# Computational Notebook: A Nanobody Against a Mixed-Charge Strand Surface

The target is a VOC domain-containing protein from the Terrabacteria group; the chain shown may be one domain of it. The chemical problem is a patchwork surface. Strands carry greasy side chains, with lysines, an arginine and glutamates between them, and a loop closes one edge. A binder has to bury the greasy parts without leaving charges unanswered.

Target sequence: MIKGINHIGMAVKSIDETLGLLSGIFGAKEIGRKAFPDIGQTSCLVVIGDSKYELMEPLGSEGIVPKFLAKNGEGFHHISLVSNDLDADCANLESHGVKIIARAGTTAFTHPKTTGGIVYEIEEIKG

The binder is a nanobody of 113 residues, numbered sequentially along the chain rather than by an antibody scheme.

Starting design: QVQLQESGGGLVQPGGSLRLSCAASGTILRYTDNGWYRQAPGKERELVASISSIGSTYYAESVEGRFTISRDNVKNTLYLQMNSLKPEDTAMYYCRDHWFNSWGQGTQVTVSS

Folding the sequences together gives this model.
């Protein structure tokens, strides 16, 4: 069962520039940031009120973020949802014609053509 | 930089209780996903319990009903309440911030008569 939104992912050219803007206009607060070289991005976790956002900037020329930026520019990349049963939730999604384009460990991603143009990340925290 | 520090481990008799604490800095635990892991000698590290940023919890089958994960948002501290401890619970216990993949140094729990 989907339990709620974990975060909204945003592909950006610069974490510092986007954070500066969001901090100035909405009071966004940086929670922390970390490089993820294995997937070619640096991520910054940001909160605005009680909503959470992942700003993702390129770390090198490979990975999801450079490809997204080249095709779409900056923008919303995904909505991350919390699941308490990833197998059941993925089975339900597939039964409705949703295509799962990547699944690794406790995480699955939907193909946006089958979910109204939006990438959903489903992350399992069994509970 | 995320830093996590575990405490509260020790020696306890079977059936006893312990409360582990994980103090965090460089992250705000209520906005991240966090968990407790354990590693017994010669075994792989395993997830024991986790809590999401929205408060959803998970427990490994071997500890469900005996262990409780919780978070104090004022103190920025993750807890593991361990009741009805068994010799099989003997391990080094680690806290982890799942989002940034940061680990503490561990605290030893030993359950023996």
């Amino acid at each position: 069962m989907i339990k709620g939104i974990n975060h909204i992912g945003m592909a950006v050219k610069s974490i510092d520039e986007t954070l500066g803007l969001l901090s100035g206009i909405f009071g966004a607060k940086e929670i922390g940031r970390k490089a993820f070289p294995d997937i070619g991005q640096t991520s910054c976790l940001v909160v605005i009120g009680d909503s959470k956002y992942e700003l993702m900037e390129p770390l090198g020329s490979e990975g999801i973020v450079p490809k997204f930026l080249a095709k779409n520019g900056e923008g919303f990349h995904h909505i991350s949802l919390v699941s308490n049963d990833l197998d059941a939730d993925c089975a339900n999604l597939e039964s409705h014609g949703v295509k799962i384009i990547a699944r690794a460990g406790t995480t699955a991603f939907t193909h946006p053509k089958t979910t109204g143009g939006i990438v959903y990340e489903i992350e399992e925290i069994k509970g | 930089q995320v830093q996590l520090q575990e405490s509260g481990g020790g020696l306890v008799q079977p059936g006893g209780s312990l409360r582990l604490s994980c103090a965090a800095s460089g992250t705000i635990l209520r906005y991240t996903d966090n968990g407790w892991y354990r590693q017994a000698p010669g075994k792989e590290r395993e997830l024991v319990a986790s809590i999401s940023s929205i408060g959803s919890t998970y427990y490994a089958e071997s500890v469900e009903g005996r262990f409780t994960i919780s978070r104090d948002n004022v103190k920025n501290t993750l807890y593991l309440q361990m009741n009805s401890l068994k010799p099989e619970d003997t391990a080094m216990y680690y806290c982890r911030d799942h989002w940034f993949n940061s680990w503490g140094q561990g605290t030893q729990v030993t359950v023996s008569s």

In the starting model, binder CDR3 does much of the work: Trp99 covers target His7, Leu45 and Glu54, while Phe100 lies on Gly32 and Arg33 and its backbone hydrogen-bonds to Lys34. In CDR1, Ile28 and Tyr31 meet target Ile31. In CDR2, Ser53 hydrogen-bonds to target Lys52 and Tyr58 rests on Ile125 and Lys126. Binder Asp33 bonds to target Asn6 but sits close to Glu123, a like charge.

Structures and outcomes here are all computed, not measured: each effect on binding is read from how a structure prediction model rates the interface. The starting design is the first running best.

## 1. Ser53Arg

Ser53Arg probably impairs binding, by this prediction, and the running best stays as it is. Ser53, in CDR2, hydrogen-bonds to target Lys52. With arginine there, the model settles on no dependable pose, so the new contacts can't be read. A likely reason is charge: a long, positive side chain replaces a small polar one beside a lysine.

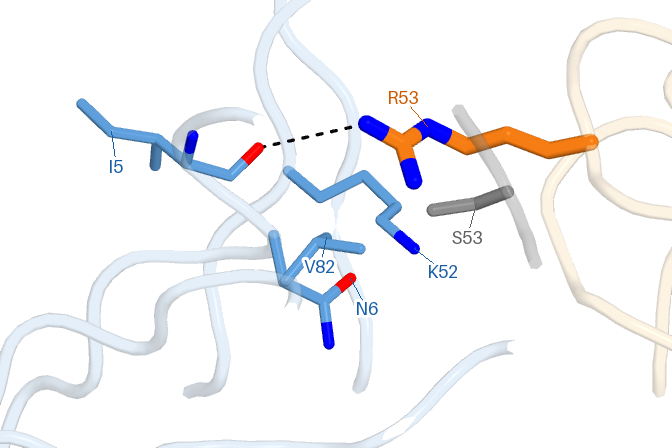
Close-up of Ser53Arg, old side chain gray and new one orange, with target Ile5, Asn6, Lys52 and Val82 in blue. Throughout, dashed lines are the polar contacts of just the one model drawn; the description keeps to bonds found in a majority of the models.

## 2. Trp99Ile

After Trp99Ile, the binder is predicted to show a loss in affinity relative to the running best, which is kept. Trp99, in CDR3, covers target His7, Leu45 and Glu54. The isoleucine variant gives no trustworthy pose. Isoleucine is greasy but smaller and has no ring, so it probably cannot cover the same mixed patch.

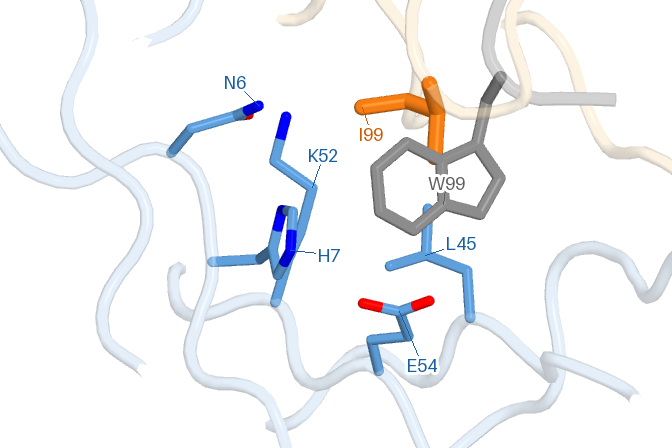
Close-up of Trp99Ile, with target Asn6, His7, Leu45, Lys52 and Glu54.

## 3. Ser52Asn

Predicted affinity of the binder for the target following Ser52Asn, with the running best as reference, is maintained; the edit is not carried forward. Ser52, in CDR2, touches target Ile125, and Asn52 finds no lasting partner. The pose also shifts. Binder Ser102 gains a hydrogen bond to Lys34, while Asp33 loses its bond to Asn6 and Ile54 leaves Lys3 and Gly4. These gains and losses may roughly cancel.

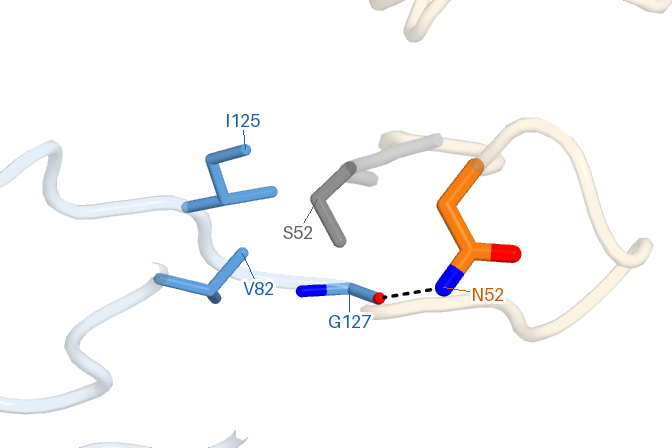
Close-up of Ser52Asn, with target Val82, Ile125 and Gly127.

## 4. Tyr59Thr/Phe100Pro

If this binder is edited by Tyr59Thr/Phe100Pro, it is expected to bind the target less strongly, and the running best stands. Tyr59, in CDR2, has no steady target contact to lose. Phe100, in CDR3, lies on target Gly32 and Arg33, with its backbone bonded to Lys34. No reliable pose emerges for the pair. Losing the aromatic ring at 100 is a plausible cause, but the two edits are not separated here.

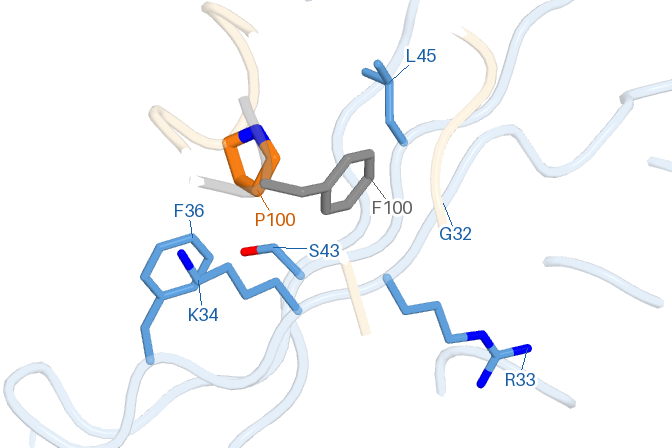
Close-up of Phe100Pro, with target Gly32, Arg33, Lys34, Phe36, Ser43 and Leu45.

## 5. His98Gln

[His98Gln] predicted binding outlook: likely positive. This variant becomes the running best. His98, in CDR3, makes no steady contact with the target. Gln98 hydrogen-bonds to the side chain of target Glu123 and to the backbone of Glu124. The pose shifts too: binder Asp33 gives up its bond to Asn6 but is no longer crowded against Glu123, and Ser52 leaves Ile125. The gain plausibly comes from a neutral, polar side chain that can answer an acidic edge.

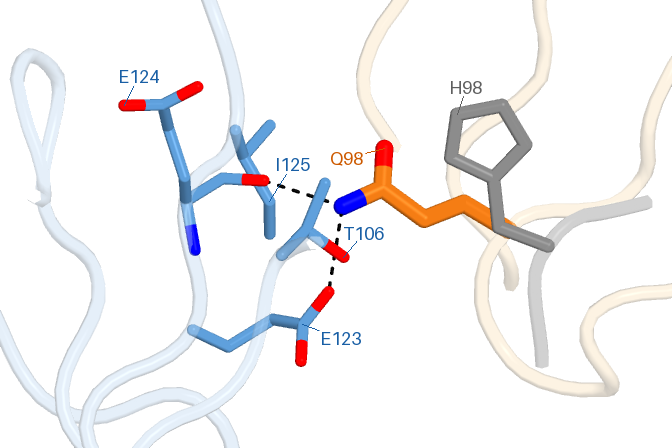
Close-up of His98Gln, with target Thr106, Glu123, Glu124 and Ile125.

## 6. Asn101Asp

Asn101Asp probably makes no difference to predicted binding, and the running best remains without it. In the running best, Asn101 of CDR3 reaches target Lys34 through its backbone. Asp101 keeps that same backbone hydrogen bond. Because the side chain isn't what makes the contact, swapping it plausibly matters little, even with a negative charge added.

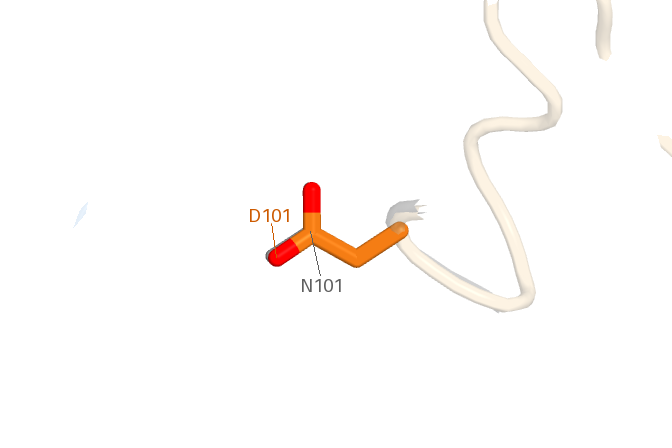
Close-up of Asn101Asp, where no target residue is close enough to be drawn.

## 7. Trp99His

After Trp99His, the binder is predicted to show parity in affinity with the running best, which still carries Trp99. The tryptophan covers target His7, Leu45 and Glu54; His99 keeps only Leu45. Histidine is smaller but still aromatic, which may be why it holds level where isoleucine does not. The contacts alone would suggest a loss, so they don't fully explain the result.

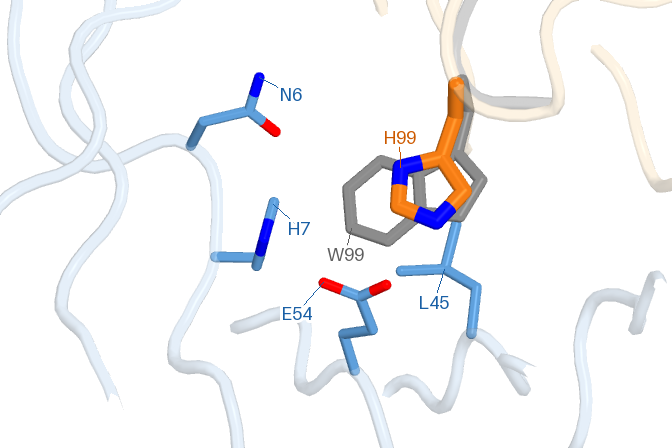
Close-up of Trp99His, with target Asn6, His7, Leu45 and Glu54.

## 8. Tyr31Glu

Predicted affinity of the binder for the target following Tyr31Glu, with the running best as reference, is maintained, and the edit is left out. Tyr31, in CDR1, lies against target Ile31 and Val47. Glu31 touches the same two residues. The preserved contacts fit the level result, although an acid is an unusual partner for a greasy pair and gains no salt bridge here.

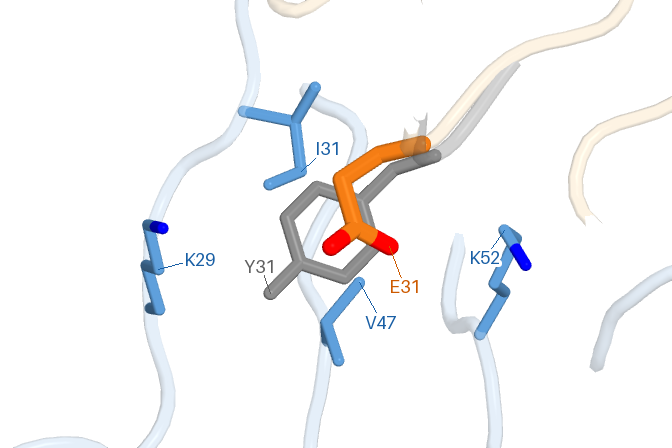
Close-up of Tyr31Glu, with target Lys29, Ile31, Val47 and Lys52.

## 9. Thr27Val/Ile28Glu

If this binder is edited by Thr27Val/Ile28Glu, it is expected to bind the target more strongly, and the pair joins His98Gln in the running best. Both residues lie in CDR1. Thr27 only grazes target Ile31, and Val27 does little more, brushing Ile31 and Gly32. Ile28 rests on Ile31, whereas Glu28 forms a salt bridge with Lys29 and a backbone-to-backbone hydrogen bond with Ile31. Opposite charges meeting at 28 is the likelier source of the gain, but neither edit is tested alone.

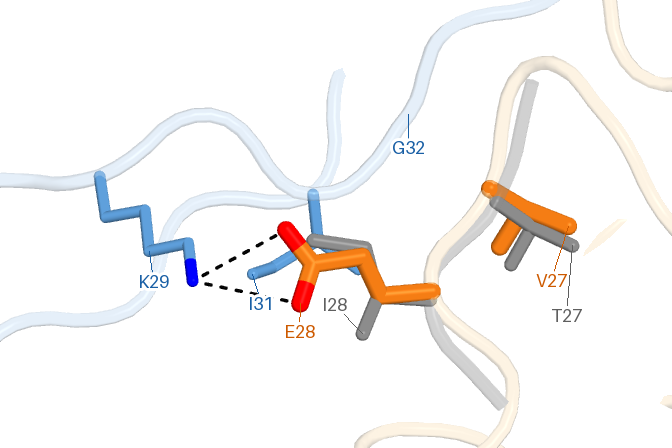
Close-up of Ile28Glu and Thr27Val, with target Lys29, Ile31 and Gly32.

## 10. Ser53Asn/Asn101Ser

[Ser53Asn/Asn101Ser] predicted binding outlook: likely strongly negative. The running best is unchanged. Ser53 hydrogen-bonds to target Lys52, but Asn53 merely grazes it. Asn101 holds Lys34 through its backbone, and Ser101 loses that bond. Two polar links to lysines weaken together, which plausibly accounts for the large drop, though the share of each edit is unknown.

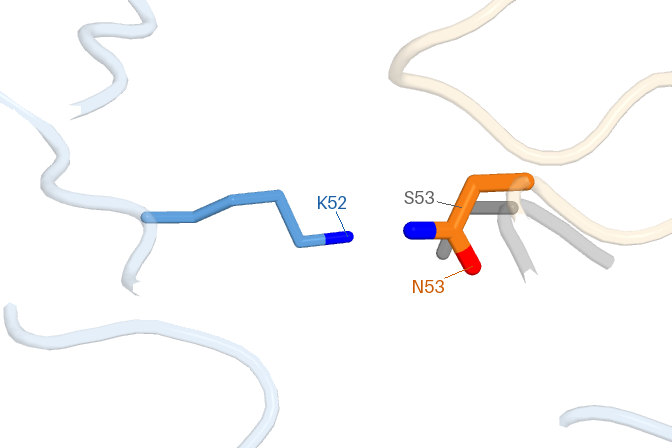
Close-up of Ser53Asn, with target Lys52.

## 11. Phe100Trp

Phe100Trp probably impairs binding, and the predicted loss is large; Phe100 stays in the running best. Phe100 now covers target Gly32, Arg33, Lys34 and Leu45. Trp100 keeps all four, keeps the backbone bond to Lys34, and adds Phe36 and Ser43. Elsewhere, Asp33 regains its bond to Asn6, but the backbone bonds from Glu28 to Ile31 and from Asn101 to Lys34 disappear, as does Ser102's bond to Lys34. The larger ring system may disturb its neighbors more than its own contacts repay.

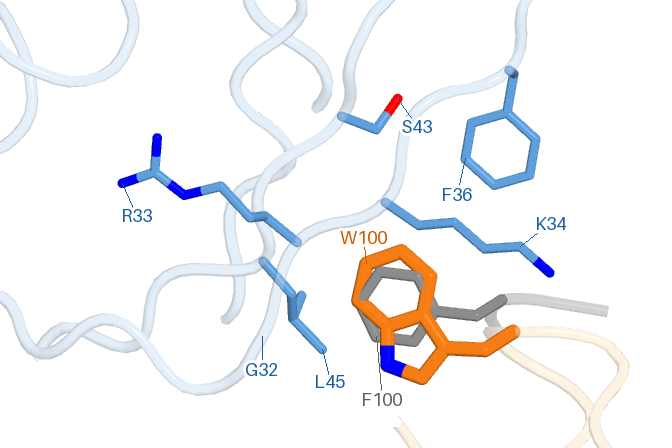
Close-up of Phe100Trp, with target Gly32, Arg33, Lys34, Phe36, Ser43 and Leu45.

## 12. Tyr31Asn/Trp99Tyr

After Tyr31Asn/Trp99Tyr, the binder is predicted to show a loss in affinity relative to the running best, so neither edit is carried. Asn31 keeps target Ile31 but loses Val47 and the backbone bond to Lys52. Tyr99 retains His7, Leu45 and Glu54 and adds a hydrogen bond to Glu54. Phe100 gains Phe36, while Asn101 loses its backbone bond to Lys34. The smaller side chain at 31 is a possible cause, but the pair leaves this unsettled.

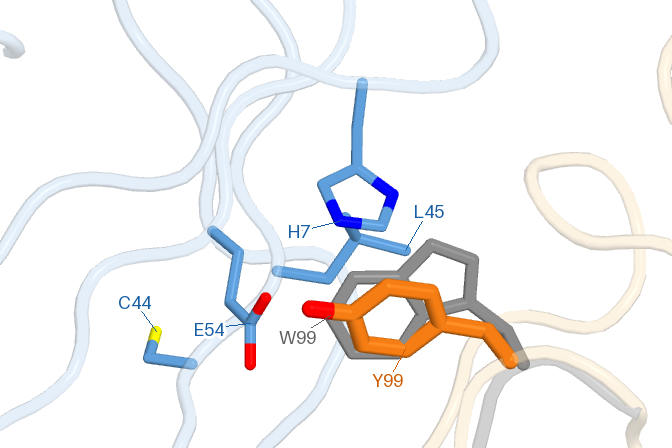
Close-up of Trp99Tyr, with target His7, Cys44, Leu45 and Glu54.

## 13. Gly26Lys

Predicted affinity of the binder for the target following Gly26Lys, with the running best as reference, is maintained; Gly26 is kept. This CDR1 glycine sits at the fringe, brushing target Ile31, Gly32 and Arg33. Lys26 brushes only the first two and finds no firm partner. A side chain that makes so little contact plausibly has little effect.

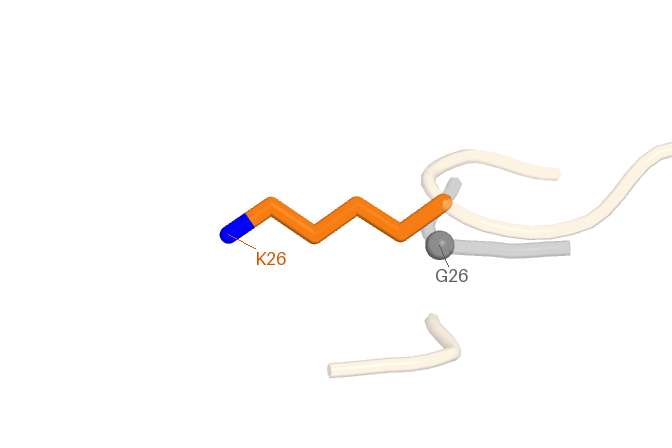
Close-up of Gly26Lys, where no target residue is close enough to be drawn.

## 14. Phe100Ala

If this binder is edited by Phe100Ala, it is expected to bind the target less strongly, and the running best holds. Ala100 keeps the backbone bond to target Lys34 but loses the side-chain contacts with Gly32, Arg33, Lys34 and Leu45. Trp99 moves onto Gly32, Arg33 and Ser43, leaving His7 and Glu54, and Asn101's backbone bond to Lys34 goes. The backbone bond at 100 is evidently not enough; the missing aromatic bulk is the probable reason.

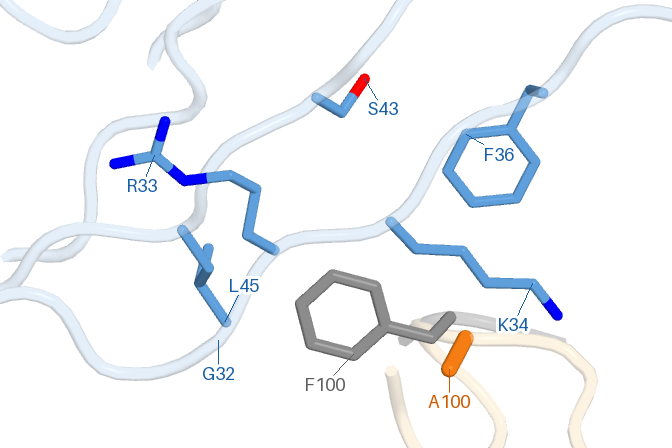
Close-up of Phe100Ala, with target Gly32, Arg33, Lys34, Phe36, Ser43 and Leu45.

## 15. Thr32Ser

[Thr32Ser] predicted binding outlook: likely negative. Thr32 remains in the running best. This CDR1 residue only grazes target Leu45, and Ser32, one methyl group smaller, loses even that. Phe100 gains Phe36, but Asn101 loses its backbone bond to Lys34. The lost bond may contribute; still, the contacts don't clearly explain a drop from so small an edit.

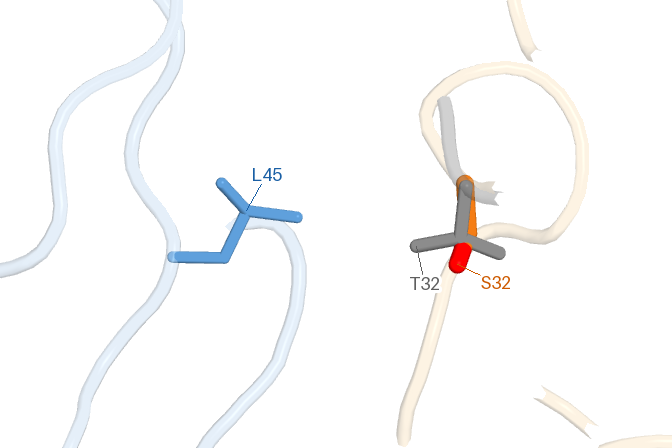
Close-up of Thr32Ser, with target Leu45.

## 16. Tyr58Leu

Tyr58Leu probably impairs binding, with a large predicted loss, and the running best keeps its tyrosine. Tyr58, in CDR2, lies on target Lys126. Leu58 instead touches neighboring Gly127. Leucine is greasy but lacks the aromatic ring and the polar hydroxyl, so it is plausibly a poorer partner for a lysine.

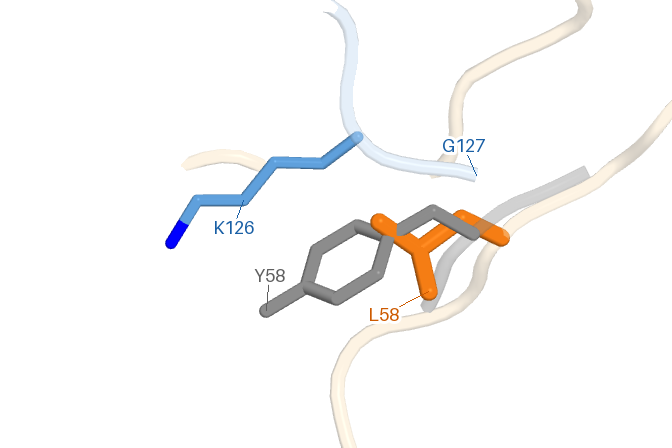
Close-up of Tyr58Leu, with target Lys126 and Gly127.

## 17. Trp99Phe

After Trp99Phe, the binder is predicted to show a gain in affinity over the running best, and the edit is carried forward. Phe99 covers the same target residues as Trp99: His7, Leu45 and Glu54. Phe100 also gains Phe36. That contact appears in losing variants too, so it cannot explain the gain by itself. A smaller ring that still covers the patch may simply fit better.

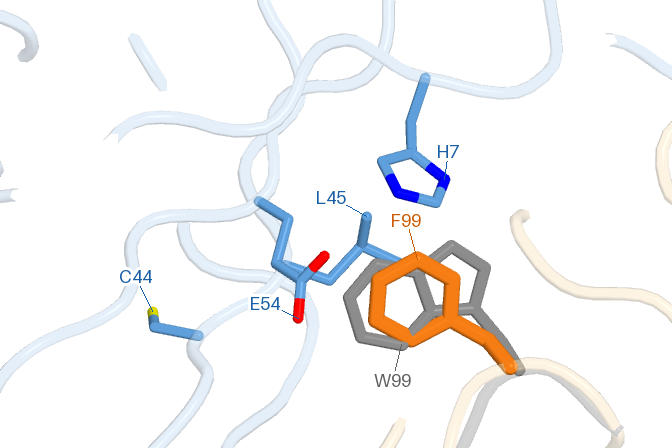
Close-up of Trp99Phe, with target His7, Cys44, Leu45 and Glu54.

## 18. Thr32Pro/Phe100Leu

Predicted affinity of the binder for the target following Thr32Pro/Phe100Leu, with the running best as reference, decreases greatly, and neither edit is kept. Pro32 gains a firmer hold on target Leu45. Leu100 keeps Gly32, Arg33, Lys34 and the backbone bond to Lys34, but loses Phe36 and Leu45. Ser53 also loses its hydrogen bond to Lys52. Replacing the aromatic ring at 100 is a plausible contributor, though the proline may matter as well.

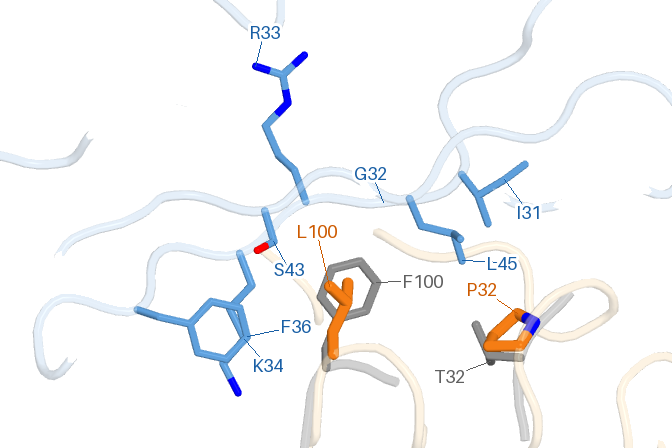
Close-up of Phe100Leu and Thr32Pro, with target Ile31, Gly32, Arg33, Lys34, Phe36, Ser43 and Leu45.

## The overall best

The best design combines Thr27Val, Ile28Glu, His98Gln and Trp99Phe. It is predicted to bind far better than the starting design, and the model is confident in its interface.

Final design: QVQLQESGGGLVQPGGSLRLSCAASGVELRYTDNGWYRQAPGKERELVASISSIGSTYYAESVEGRFTISRDNVKNTLYLQMNSLKPEDTAMYYCRDQFFNSWGQGTQVTVSS

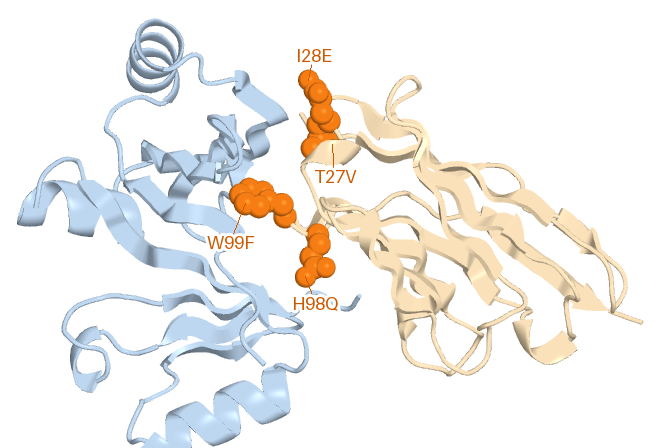
The whole final complex, target pale blue and binder pale orange, with the side chains that differ from the start shown as orange spheres.

## What this target wants from a binder

The predictions favor an aromatic center with polar and charged contacts around it. Binder position 100 calls for phenylalanine: alanine loses, tryptophan loses heavily, and proline and leucine fail in paired variants. Position 99 also favors a ring. Phenylalanine does best, histidine matches tryptophan, and isoleucine loses; tyrosine is tested only alongside an edit at 31. Position 58 favors tyrosine over leucine against target Lys126.

Around that center, side chains should answer the target's charges. Glutamate at 28 can pair with Lys29, though its benefit is not separated from that of Val27. Glutamine at 98 suits Glu123 and the backbone of Glu124. Serine at 53 suits Lys52; arginine there loses, and asparagine falls within a badly losing pair.

Some positions need a lighter touch. At 101 the backbone contact with Lys34 seems to matter more than the side chain, since aspartate holds level, while serine is tested only in that same pair. Threonine at 32 is best left alone, for reasons the contacts leave unclear. Positions 26 and 52 tolerate the single edits tried, and 31 tolerates glutamate.

What to avoid, then, is positive charge facing Lys52, loss of the ring at 99 or 100, and the assumption that more contacts mean tighter binding: Trp100 touches more of the target than Phe100 and is still predicted to do far worse.